The target is an outer membrane protein beta-barrel domain-containing protein from Flavobacteriaceae.

Target sequence: MKRMITSLLAIFAFSAISHAQTPEKSDKQDVRFRVKSGLNISNVSDDSNSKSKAGFHIGAAAEIFVTDKFSIQPELQYSMQGTKSKNDFIIDGVLVTNMQVNTNYINVPVMAKYYVAEGFSIQAGPQLGFLVKSETEADLRLGSETASITNNIKSNTNKVDFGLNFGAAYDLSFGLFFDARYNLGLTDILKNADGQHRVFQLGVGYKF

Starting binder sequence: FPHQQLLLGVRALRKEYQALVEELKKQGGPEAEEERARALRMIGILSNMETTLEEIVAEEQAAKAAAHQ

Here is the predicted structure of the unmutated complex.
Amino acid sequence: MKRMITSLLAIFAFSAISHAQTPEKSDKQDVRFRVKSGLNISNVSDDSNSKSKAGFHIGAAAEIFVTDKFSIQPELQYSMQGTKSKNDFIIDGVLVTNMQVNTNYINVPVMAKYYVAEGFSIQAGPQLGFLVKSETEADLRLGSETASITNNIKSNTNKVDFGLNFGAAYDLSFGLFFDARYNLGLTDILKNADGQHRVFQLGVGYKF
Amino acid sequence: FPHQQLLLGVRALRKEYQALVEELKKQGGPEAEEERARALRMIGILSNMETTLEEIVAEEQAAKAAAHQ
Repeated sequence: MKRMITSLLAIFAFSAISHAQTPEKSDKQDVRFRVKSGLNISNVSDDSNSKSKAGFHIGAAAEIFVTDKFSIQPELQYSMQGTKSKNDFIIDGVLVTNMQVNTNYINVPVMAKYYVAEGFSIQAGPQLGFLVKSETEADLRLGSETASITNNIKSNTNKVDFGLNFGAAYDLSFGLFFDARYNLGLTDILKNADGQHRVFQLGVGYKF
Repeated sequence: FPHQQLLLGVRALRKEYQALVEELKKQGGPEAEEERARALRMIGILSNMETTLEEIVAEEQAAKAAAHQ
């Protein structure tokens, strides 16, 4: 895990440095850097007993313009994802509430962006995710007796996640931007269960 | 999320209470004895849940295997 993350960071940094040093005839800067953070609303595919979980993301990106209106944007993002159980349930008289799965990733999106108007872009691209943390939480209650579960399930969670992103961004003058993005996971979250990430992101950031 | 995730959590919590019982044996005294009795009750509750969840998970796994054939 650490060696793969380090290698991906080095490849990203090398690509950004190499591209930024190319003197070309562009109407805009060839490379623009962005930082952003924001809200995640995450869930899992095709599970009627799941509801959305709030989280956050923070990341950086290098936007590489191929033309005046088209760019490729590799990103590195820390993302808190997961899902919550919709319904409480009872096992042997014990009430189980607030059950949720928390999965945190280092994500590496590579977005193709097209500017349909000044400052407004649509975007799509693949994403690899590398698992950092995976745990379950639940509250148990039987009469006056209560307890809380927090259990590490990293060994039962796939360490690499793959999906597709779709979104739009709006750049303001002086460098502030907003974006909205939907991550459609294509691989299973858990090793022995069906279910893929469904993550909606709202972000705000700064373009250098 | 599946009953298997809950089973793993219940099992882990029972083990934590078992460790707590052993620590409270070392302390002694009326407060430690009362807390130890509470921990033993929790172990009993969690053990029953564990058995029921093991049966549910086994049934779910068997149904999934049959659907693949």

Every structure here is modelled, and every verdict on binding rests on a predicted interface score, not a measurement.

### Trial 1: Leu46Arg with Asn48Gln

Problem: What would you expect if Leu46Arg and Asn48Gln, both in the binder's second helix, were applied to the starting design and then tested against the target?

Solution: Expect much weaker binding, by prediction. In the starting design, the first incumbent, Leu46 lightly touches the target's Leu140, and Asn48 makes an equally light contact with the target's Asp92. With both mutations in place, the model no longer settles on a trustworthy placement for either residue, so there are no new contacts to read. A likely reason is that Arg46 brings a charge towards a nonpolar leucine, though the pair was tried together and Gln48 may share the blame. The starting design remains the incumbent.

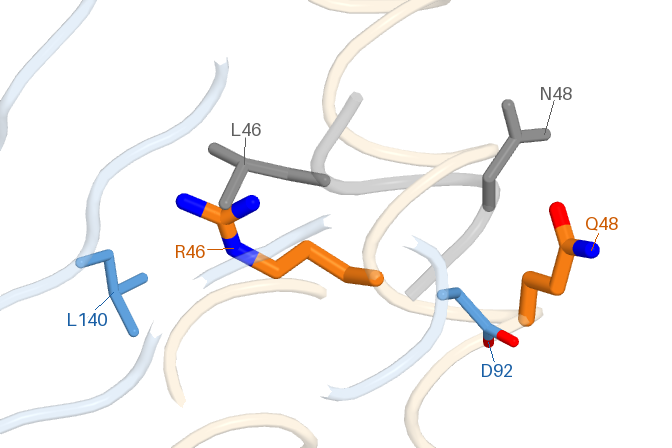
Close-up of Leu46Arg and Asn48Gln, with the old side chains in gray, the new ones in orange, and the target's Asp92 and Leu140 in blue. Each close-up shows one of several predicted models, with close polar atoms joined by dashes; some don't hold up in repeat predictions, and the text doesn't count them.

### Trial 2: Leu13Asp with Met49Leu

Problem: Is it true, as my colleague thinks, that the Leu13Asp, Met49Leu variant binds the target more poorly than the incumbent? I would value your opinion.

Solution: Yes, your colleague is probably right, and the predicted loss is large. Leu13, in the first helix, lies lightly against the target's Leu140, Ala147, Ser148 and Ile149. Met49, in the second, contacts Ile91, Val94 and Leu140, and its backbone hydrogen-bonds to Asp92. Neither replacement is placed reliably in the model. Asp13 would put a negative charge in a largely nonpolar neighborhood, which probably hurts, but the trial cannot separate that from the change at 49. The incumbent stays.

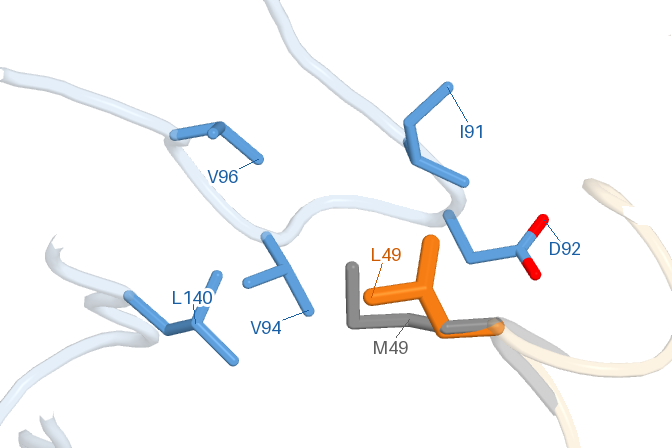
Close-up of Met49Leu, the variant laid onto the earlier design's pose, with the target's Ile91, Asp92, Val94, Val96 and Leu140.

### Trial 3: Pro2Leu

Problem: Is the Pro2Leu variant, changed near the start of the first helix, a stronger binder than the incumbent?

Solution: Yes, stronger, according to the prediction. Pro2 does little beyond grazing the target's Met99. Leu2 contacts Asp47, Asn49, Ser50, Ser85, Phe89 and Met99, and its backbone forms a hydrogen bond to Asp47. Its neighbors gain too: Phe1 now reaches Asp47 and Ile189, and His3 reaches Phe89. The larger, flexible nonpolar side chain probably suits Phe89 and Met99 better than proline does. As the only mutation, Pro2Leu earns the credit, and it is carried forward in the new incumbent.

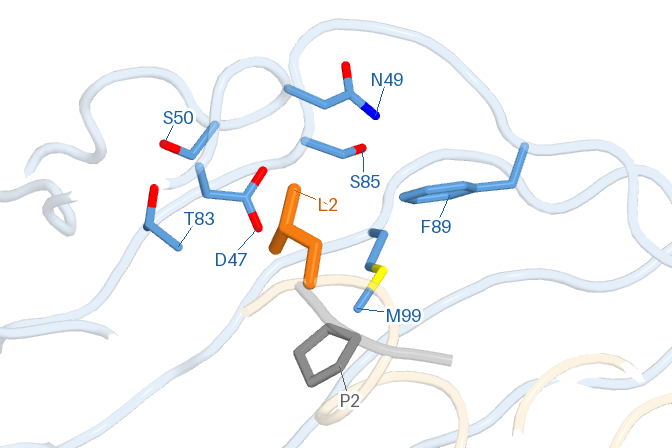
Close-up of Pro2Leu with the target's Asp47, Asn49, Ser50, Thr83, Ser85, Phe89 and Met99.

### Trial 4: Glu16Phe with Ile56Met

Problem: If you tried Glu16Phe in the first helix and Ile56Met in the second, what outcome for binding would you anticipate?

Solution: A decline, by prediction. Glu16 hydrogen-bonds to the target's Asn151, and Ile56 lightly touches Ile91. Phe16 and Met56 hold no lasting contact with the target. Elsewhere, Leu8 and Met49 gain backbone hydrogen bonds, to Asn151 and Asp92, but Leu8 loses Leu190, Leu13 loses Ile149 and Ile45 loses Glu145. Phenylalanine's side chain cannot replace glutamate's hydrogen bond, which may explain part of the drop; the share due to Met56 is unknown. Neither mutation is kept.

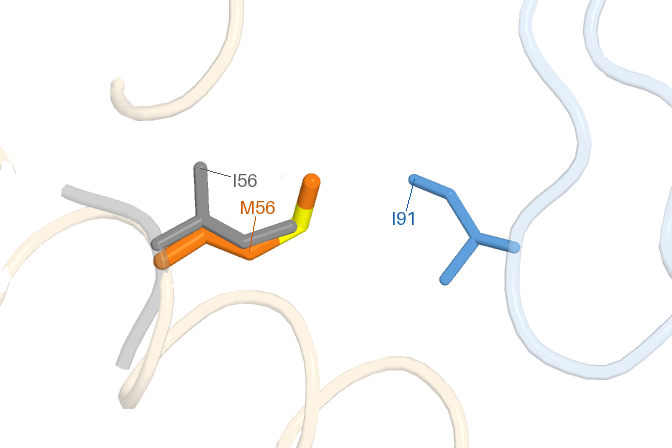
Close-up of Ile56Met with the target's Ile91.

### Trial 5: Gln5Trp with Leu6Glu

Problem: What would you expect if Gln5Trp and Leu6Glu, neighbors in the first helix, were applied to the incumbent and then tested against the target?

Solution: Expect far weaker binding, probably. Gln5 contacts the target's Val101 and Leu190 and hydrogen-bonds to Thr136 through both backbone and side chain. Leu6 sits against Phe89, Val96 and Met99. Once both are changed, the model offers no dependable position for either. Glu6 would set a negative charge among three nonpolar residues, a plausible cause, although the bulk of Trp5 could also contribute. The incumbent is unchanged.

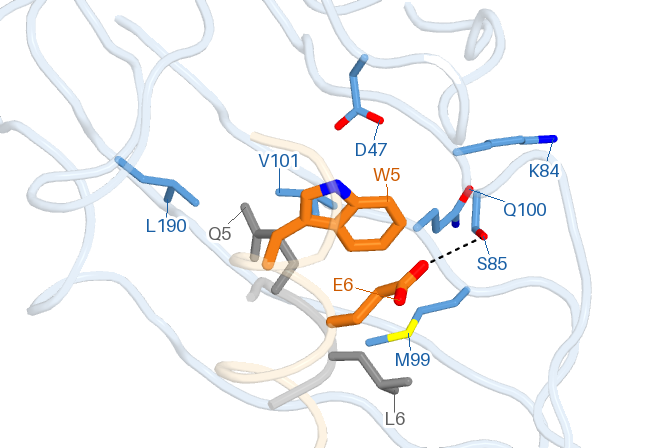
Close-up of Gln5Trp and Leu6Glu with the target's Asp47, Lys84, Ser85, Met99, Gln100, Val101 and Leu190.

### Trial 6: Phe1Met with Leu53Gln

Problem: Is it true, as my colleague thinks, that the Phe1Met, Leu53Gln variant binds the target more poorly than the incumbent? I would value your opinion.

Solution: Yes, much more poorly, the prediction says. At the binder's loop-like start, Met1 keeps Val44, Val101, Ile189, Leu190 and the backbone hydrogen bond to Asp47, but loses the side-chain contacts with Asp47 and Thr83. In the second helix, Gln53 still touches Ile91, as Leu53 did. Leu2 also loses Phe89, while Gln4 and Leu8 both lose Leu190. These losses look modest beside so large a drop. Polar glutamine is a poorer match for Ile91, but the contacts do not settle the matter. Both mutations are dropped.

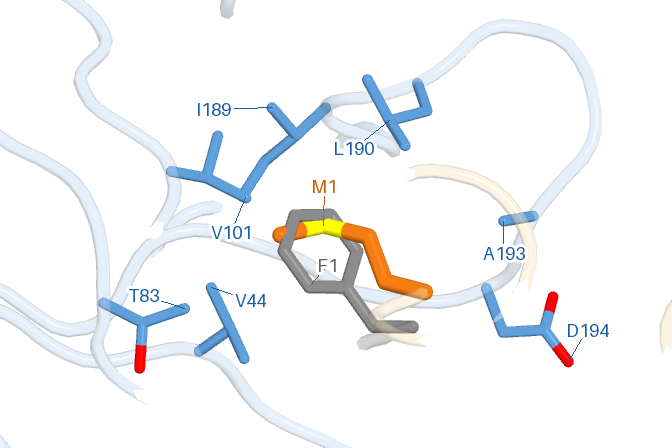
Close-up of Phe1Met with the target's Val44, Thr83, Val101, Ile189, Leu190, Ala193 and Asp194.

### Trial 7: Leu13Pro with Leu53Tyr

Problem: Is the Leu13Pro, Leu53Tyr variant, with one change in each helix, a stronger binder than the incumbent?

Solution: No, far weaker, by prediction. Leu13 contacts the target's Ile149 and Leu53 contacts Ile91; neither new residue receives a position the model can vouch for. Proline tends to disrupt a helix, so Pro13 may disturb the binder's own shape as well as its contact with Ile149. Tyr53 arrived at the same time, so its share of the loss stays open. The incumbent keeps both leucines.

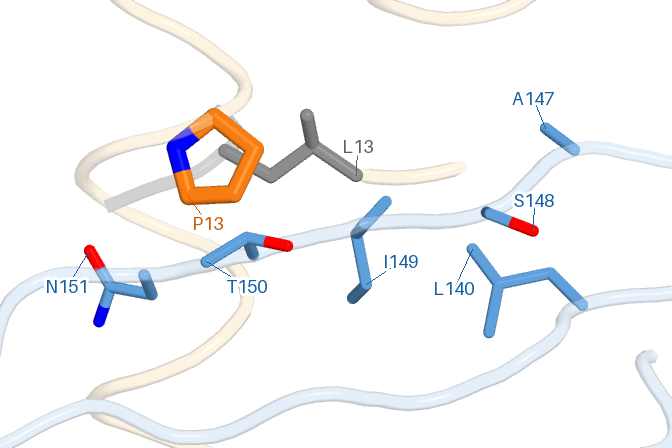
Close-up of Leu13Pro with the target's Leu140, Ala147, Ser148, Ile149, Thr150 and Asn151.

### Trial 8: Leu2Trp

Problem: If you tried Leu2Trp at the start of the first helix, what outcome for binding would you anticipate?

Solution: Essentially no change, on the model's reckoning. Trp2 holds on to Asn49, Ser50, Ser85, Phe89 and Met99, and adds Thr83, Lys84, Gln100 and Val101. Its side chain also hydrogen-bonds to Asp47, Ser50 and the backbone of Asn49. The cost falls partly next door: Phe1 loses Val44 and both its packing and its backbone hydrogen bond with Asp47. Tryptophan's greater size probably wins contacts of its own while displacing some of its neighbor's. Leu2 stays in the incumbent.

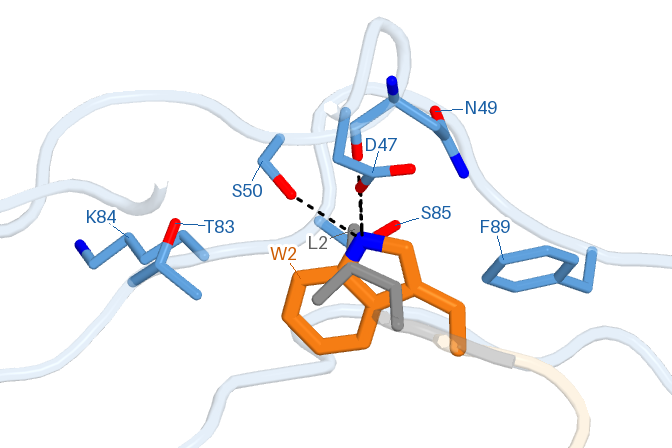
Close-up of Leu2Trp with the target's Asp47, Asn49, Ser50, Thr83, Lys84, Ser85 and Phe89.

### Trial 9: Gly9Arg with Leu53Ile

Problem: What would you expect if Gly9Arg in the first helix and Leu53Ile in the second were applied to the incumbent and then tested against the target?

Solution: Expect much weaker binding, likely. Gly9 lies close to the target's Ile149, Asn151 and Ile153, touching each only lightly, while Leu53 rests on Ile91. The model cannot place Arg9 or Ile53 with any assurance. Arginine adds a long, charged side chain where glycine has none, so crowding is a reasonable suspicion. Still, the accompanying change at 53, mild as it looks, cannot be cleared. The incumbent stands.

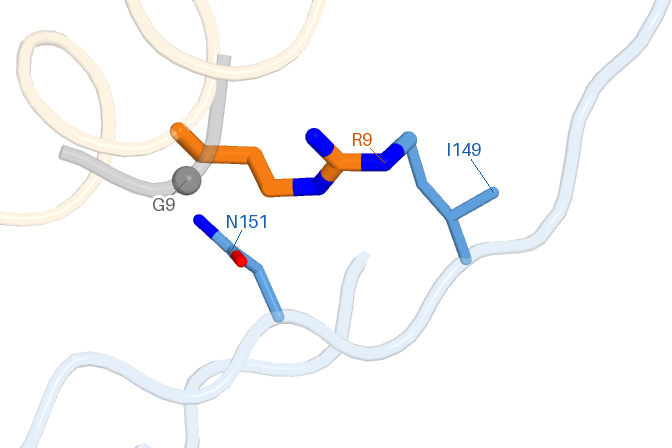
Close-up of Gly9Arg with the target's Ile149 and Asn151.

### Trial 10: Glu16Lys with Asn48Phe

Problem: Is it true, as my colleague thinks, that the Glu16Lys, Asn48Phe variant binds the target more poorly than the incumbent? I would value your opinion.

Solution: No, binding is predicted to be comparable. Lys16 gives up Glu16's hydrogen bond to Asn151 and only skims Thr150. Phe48 makes the same slight contact with Asp92 that Asn48 made. Ile45 loses Glu145, while Met49 gains a backbone hydrogen bond to Asp92. These small gains and losses may roughly cancel, though opposing effects of the two mutations could be hidden in the total. Neither is carried forward.

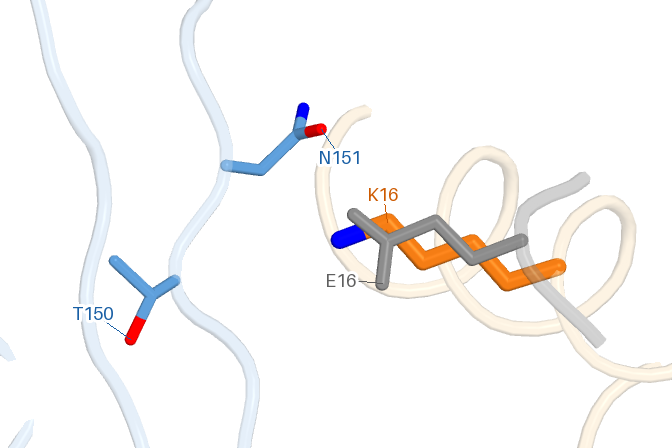
Close-up of Glu16Lys with the target's Thr150 and Asn151.

### Trial 11: Leu46Phe with Leu53Lys

Problem: Is the Leu46Phe, Leu53Lys variant, altered twice in the second helix, a stronger binder than the incumbent?

Solution: No, far weaker, if the prediction holds. Leu46 lightly touches the target's Leu140, and Leu53 contacts Ile91. After the mutations, the model gives neither side chain a believable home. Lys53 would bring a positive charge to nonpolar Ile91, a poor match and a possible cause. Phe46 stays nonpolar but is bulkier, and its part in the loss cannot be told apart. The incumbent retains Leu46 and Leu53.

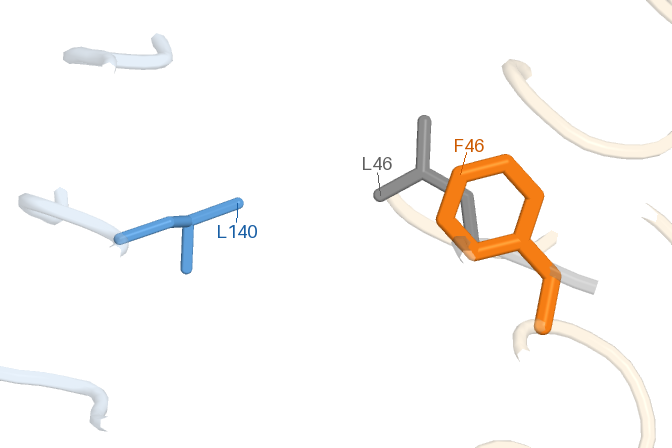
Close-up of Leu46Phe with the target's Leu140.

### Trial 12: Phe1Met with Gln4Met

Problem: If you tried Phe1Met together with Gln4Met, at the binder's first and fourth residues, what outcome for binding would you anticipate?

Solution: An improvement, by prediction. Met1 keeps Val44, Ile189, Leu190 and the backbone hydrogen bond to Asp47; it adds Gly195 but loses Thr83, Val101 and the packing on Asp47. Met4 keeps Gln4's contacts with Leu190 and Ala193 and adds Asn192, while Leu8 lets go of Leu190. Methionine is less polar than glutamine, which probably suits Leu190 and Ala193. The credit belongs to the pair, since neither was tried alone. Both mutations join Leu2 in the new incumbent.

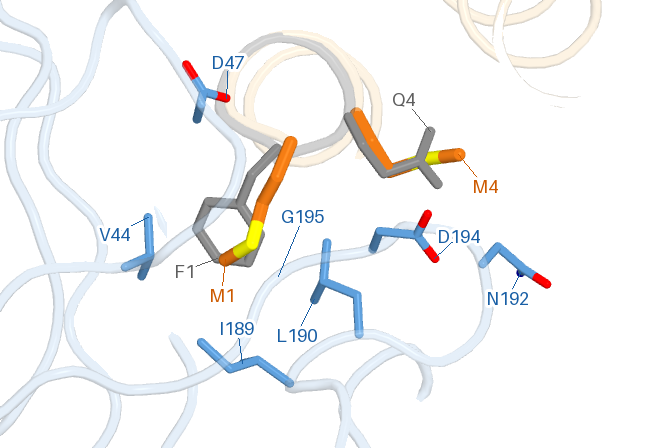
Close-up of Phe1Met and Gln4Met with the target's Val44, Asp47, Ile189, Leu190, Asn192, Asp194 and Gly195.

### Trial 13: Gln5Ala with Asn48Arg

Problem: What would you expect if Gln5Ala in the first helix and Asn48Arg in the second were applied to the incumbent and then tested against the target?

Solution: Expect stronger binding, probably. Ala5 surrenders Gln5's firmer contacts with Val101 and Leu190 and its backbone hydrogen bond to Thr136, leaving only light touches there and on Met99 and Ile153. Arg48 turns a faint contact with Asp92 into a salt bridge, although Thr52 loses its own hydrogen bond and packing with Asp92. Met1 regains Val101. Opposite charges at 48 and Asp92 offer a sensible reason for the gain, but the effect of Ala5 is not isolated. Both mutations are carried forward.

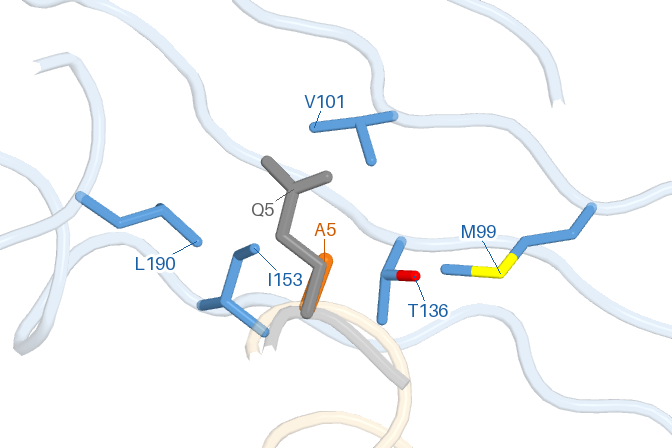
Close-up of Gln5Ala with the target's Met99, Val101, Thr136, Ile153 and Leu190.

### Trial 14: Ala12Gly with Arg38His

Problem: Is it true, as my colleague thinks, that the Ala12Gly, Arg38His variant binds the target more poorly than the incumbent? I would value your opinion.

Solution: No, the two are predicted to be about equal. Ala12, in the first helix, contacts the target's Asn151; Gly12 touches it more lightly. Arg38, in the second, forms a salt bridge with Glu145, which His38 replaces with a hydrogen bond. Histidine is still able to engage the acid, which may be why so little changes. The incumbent keeps Ala12 and Arg38.

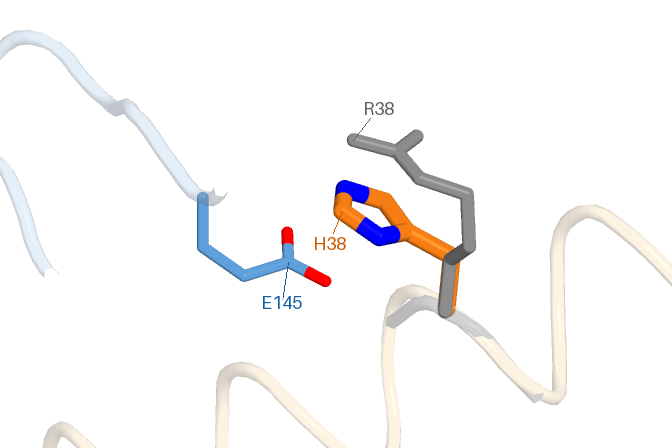
Close-up of Arg38His, from the variant that also carries Ala12Gly, with the target's Glu145.

### Trial 15: Arg38His

Problem: Is the Arg38His variant, now without any second change, a stronger binder than the incumbent?

Solution: No, equivalent, as far as the prediction can tell. The salt bridge from Arg38 to the target's Glu145 again becomes a hydrogen bond from His38. Arg41, one helical turn along, still has its own salt bridge to Glu145, and that may soften the exchange. This trial isolates the mutation: His38 is tolerated but brings no predicted gain. Arg38 stays.

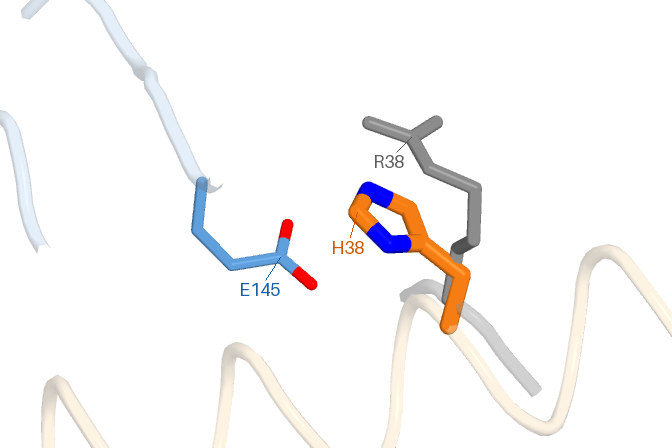
Close-up of Arg38His as a single mutation, with the target's Glu145.

### Trial 16: Ala12Gly

Problem: If you tried Ala12Gly by itself in the first helix, what outcome for binding would you anticipate?

Solution: Essentially no change, by prediction. Ala12 rests on the target's Asn151, and Gly12 keeps only a faint touch. Removing so small a side chain probably costs little at this spot. Tested singly, the mutation appears neutral, in line with its behavior alongside His38. The incumbent keeps Ala12.

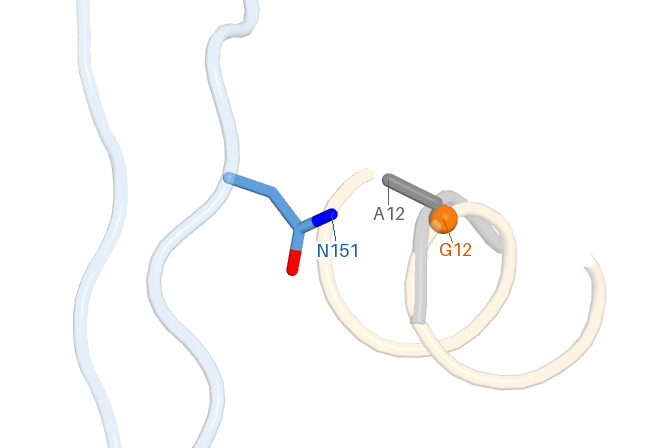
Close-up of Ala12Gly with the target's Asn151.

### Trial 17: Leu13Trp with Arg41His

Problem: What would you expect if Leu13Trp in the first helix and Arg41His in the second were applied to the incumbent and then tested against the target?

Solution: Expect weaker binding, likely. Trp13 still contacts the target's Ile149, as Leu13 did. His41 exchanges Arg41's salt bridge with Glu145 for a hydrogen bond, and Ile45 loses its contact with Glu145. Weaker engagement of that acid may explain the decline, yet the bulk of Trp13 could matter as well, and the trial does not divide the two. The incumbent is unchanged.

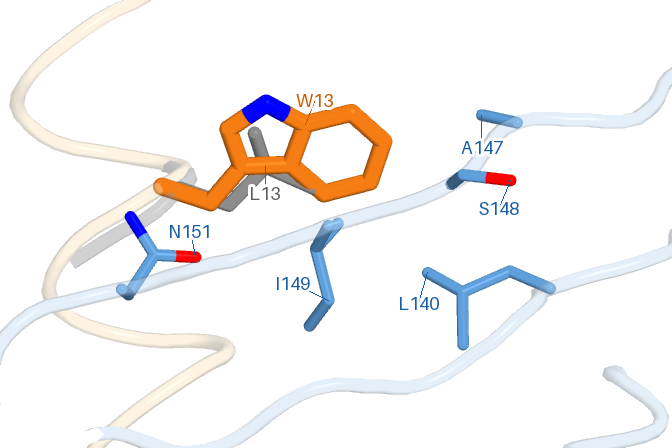
Close-up of Leu13Trp with the target's Leu140, Ala147, Ser148, Ile149 and Asn151.

### The overall best

The best design is the one from trial 13, carrying Phe1Met, Pro2Leu, Gln4Met, Gln5Ala and Asn48Arg. It is predicted to bind far better than the starting design.

Final binder sequence: MLHMALLLGVRALRKEYQALVEELKKQGGPEAEEERARALRMIGILSRMETTLEEIVAEEQAAKAAAHQ

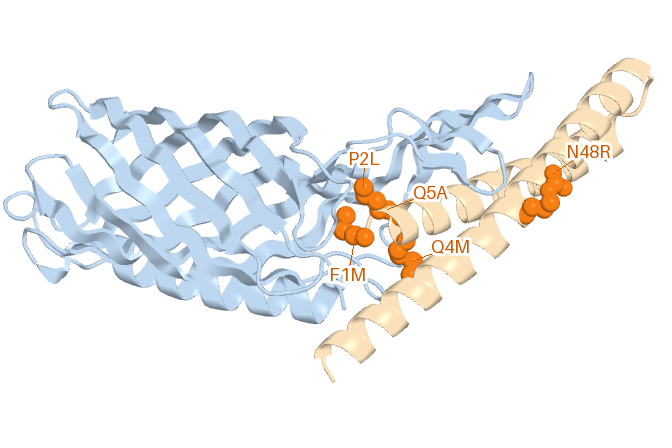
The whole final complex, with the target in pale blue, the binder in pale orange, and the side chains that differ from the start as orange spheres.

### What this target wants from a binder

The predictions favor a nonpolar start to the binder. Leucine at 2 is the clearest gain, and tryptophan does equally well there. Methionines at 1 and 4 help as a pair, meeting Val44, Ile189, Leu190 and Ala193. Alanine at 5 is acceptable in the best design, though its own effect is unknown.

In the middle, leucines at 6, 13, 46 and 53 look worth keeping. Every replacement tried at these positions came with a predicted loss, but always beside a second mutation. The case is strongest at 53, where glutamine, tyrosine, isoleucine and lysine all accompanied large losses. Charge facing the target's nonpolar residues, proline within a helix and added bulk at Gly9 are best avoided.

The target's acids favor basic partners: Arg48 for Asp92, Arg38 and Arg41 for Glu145, and Lys64 for Asp194. Histidine serves as well as arginine at 38, while at 41 it appeared only in a weaker pair. Position 12 accepts alanine or glycine. At 16, lysine was tolerated and phenylalanine was not, each in company with another change.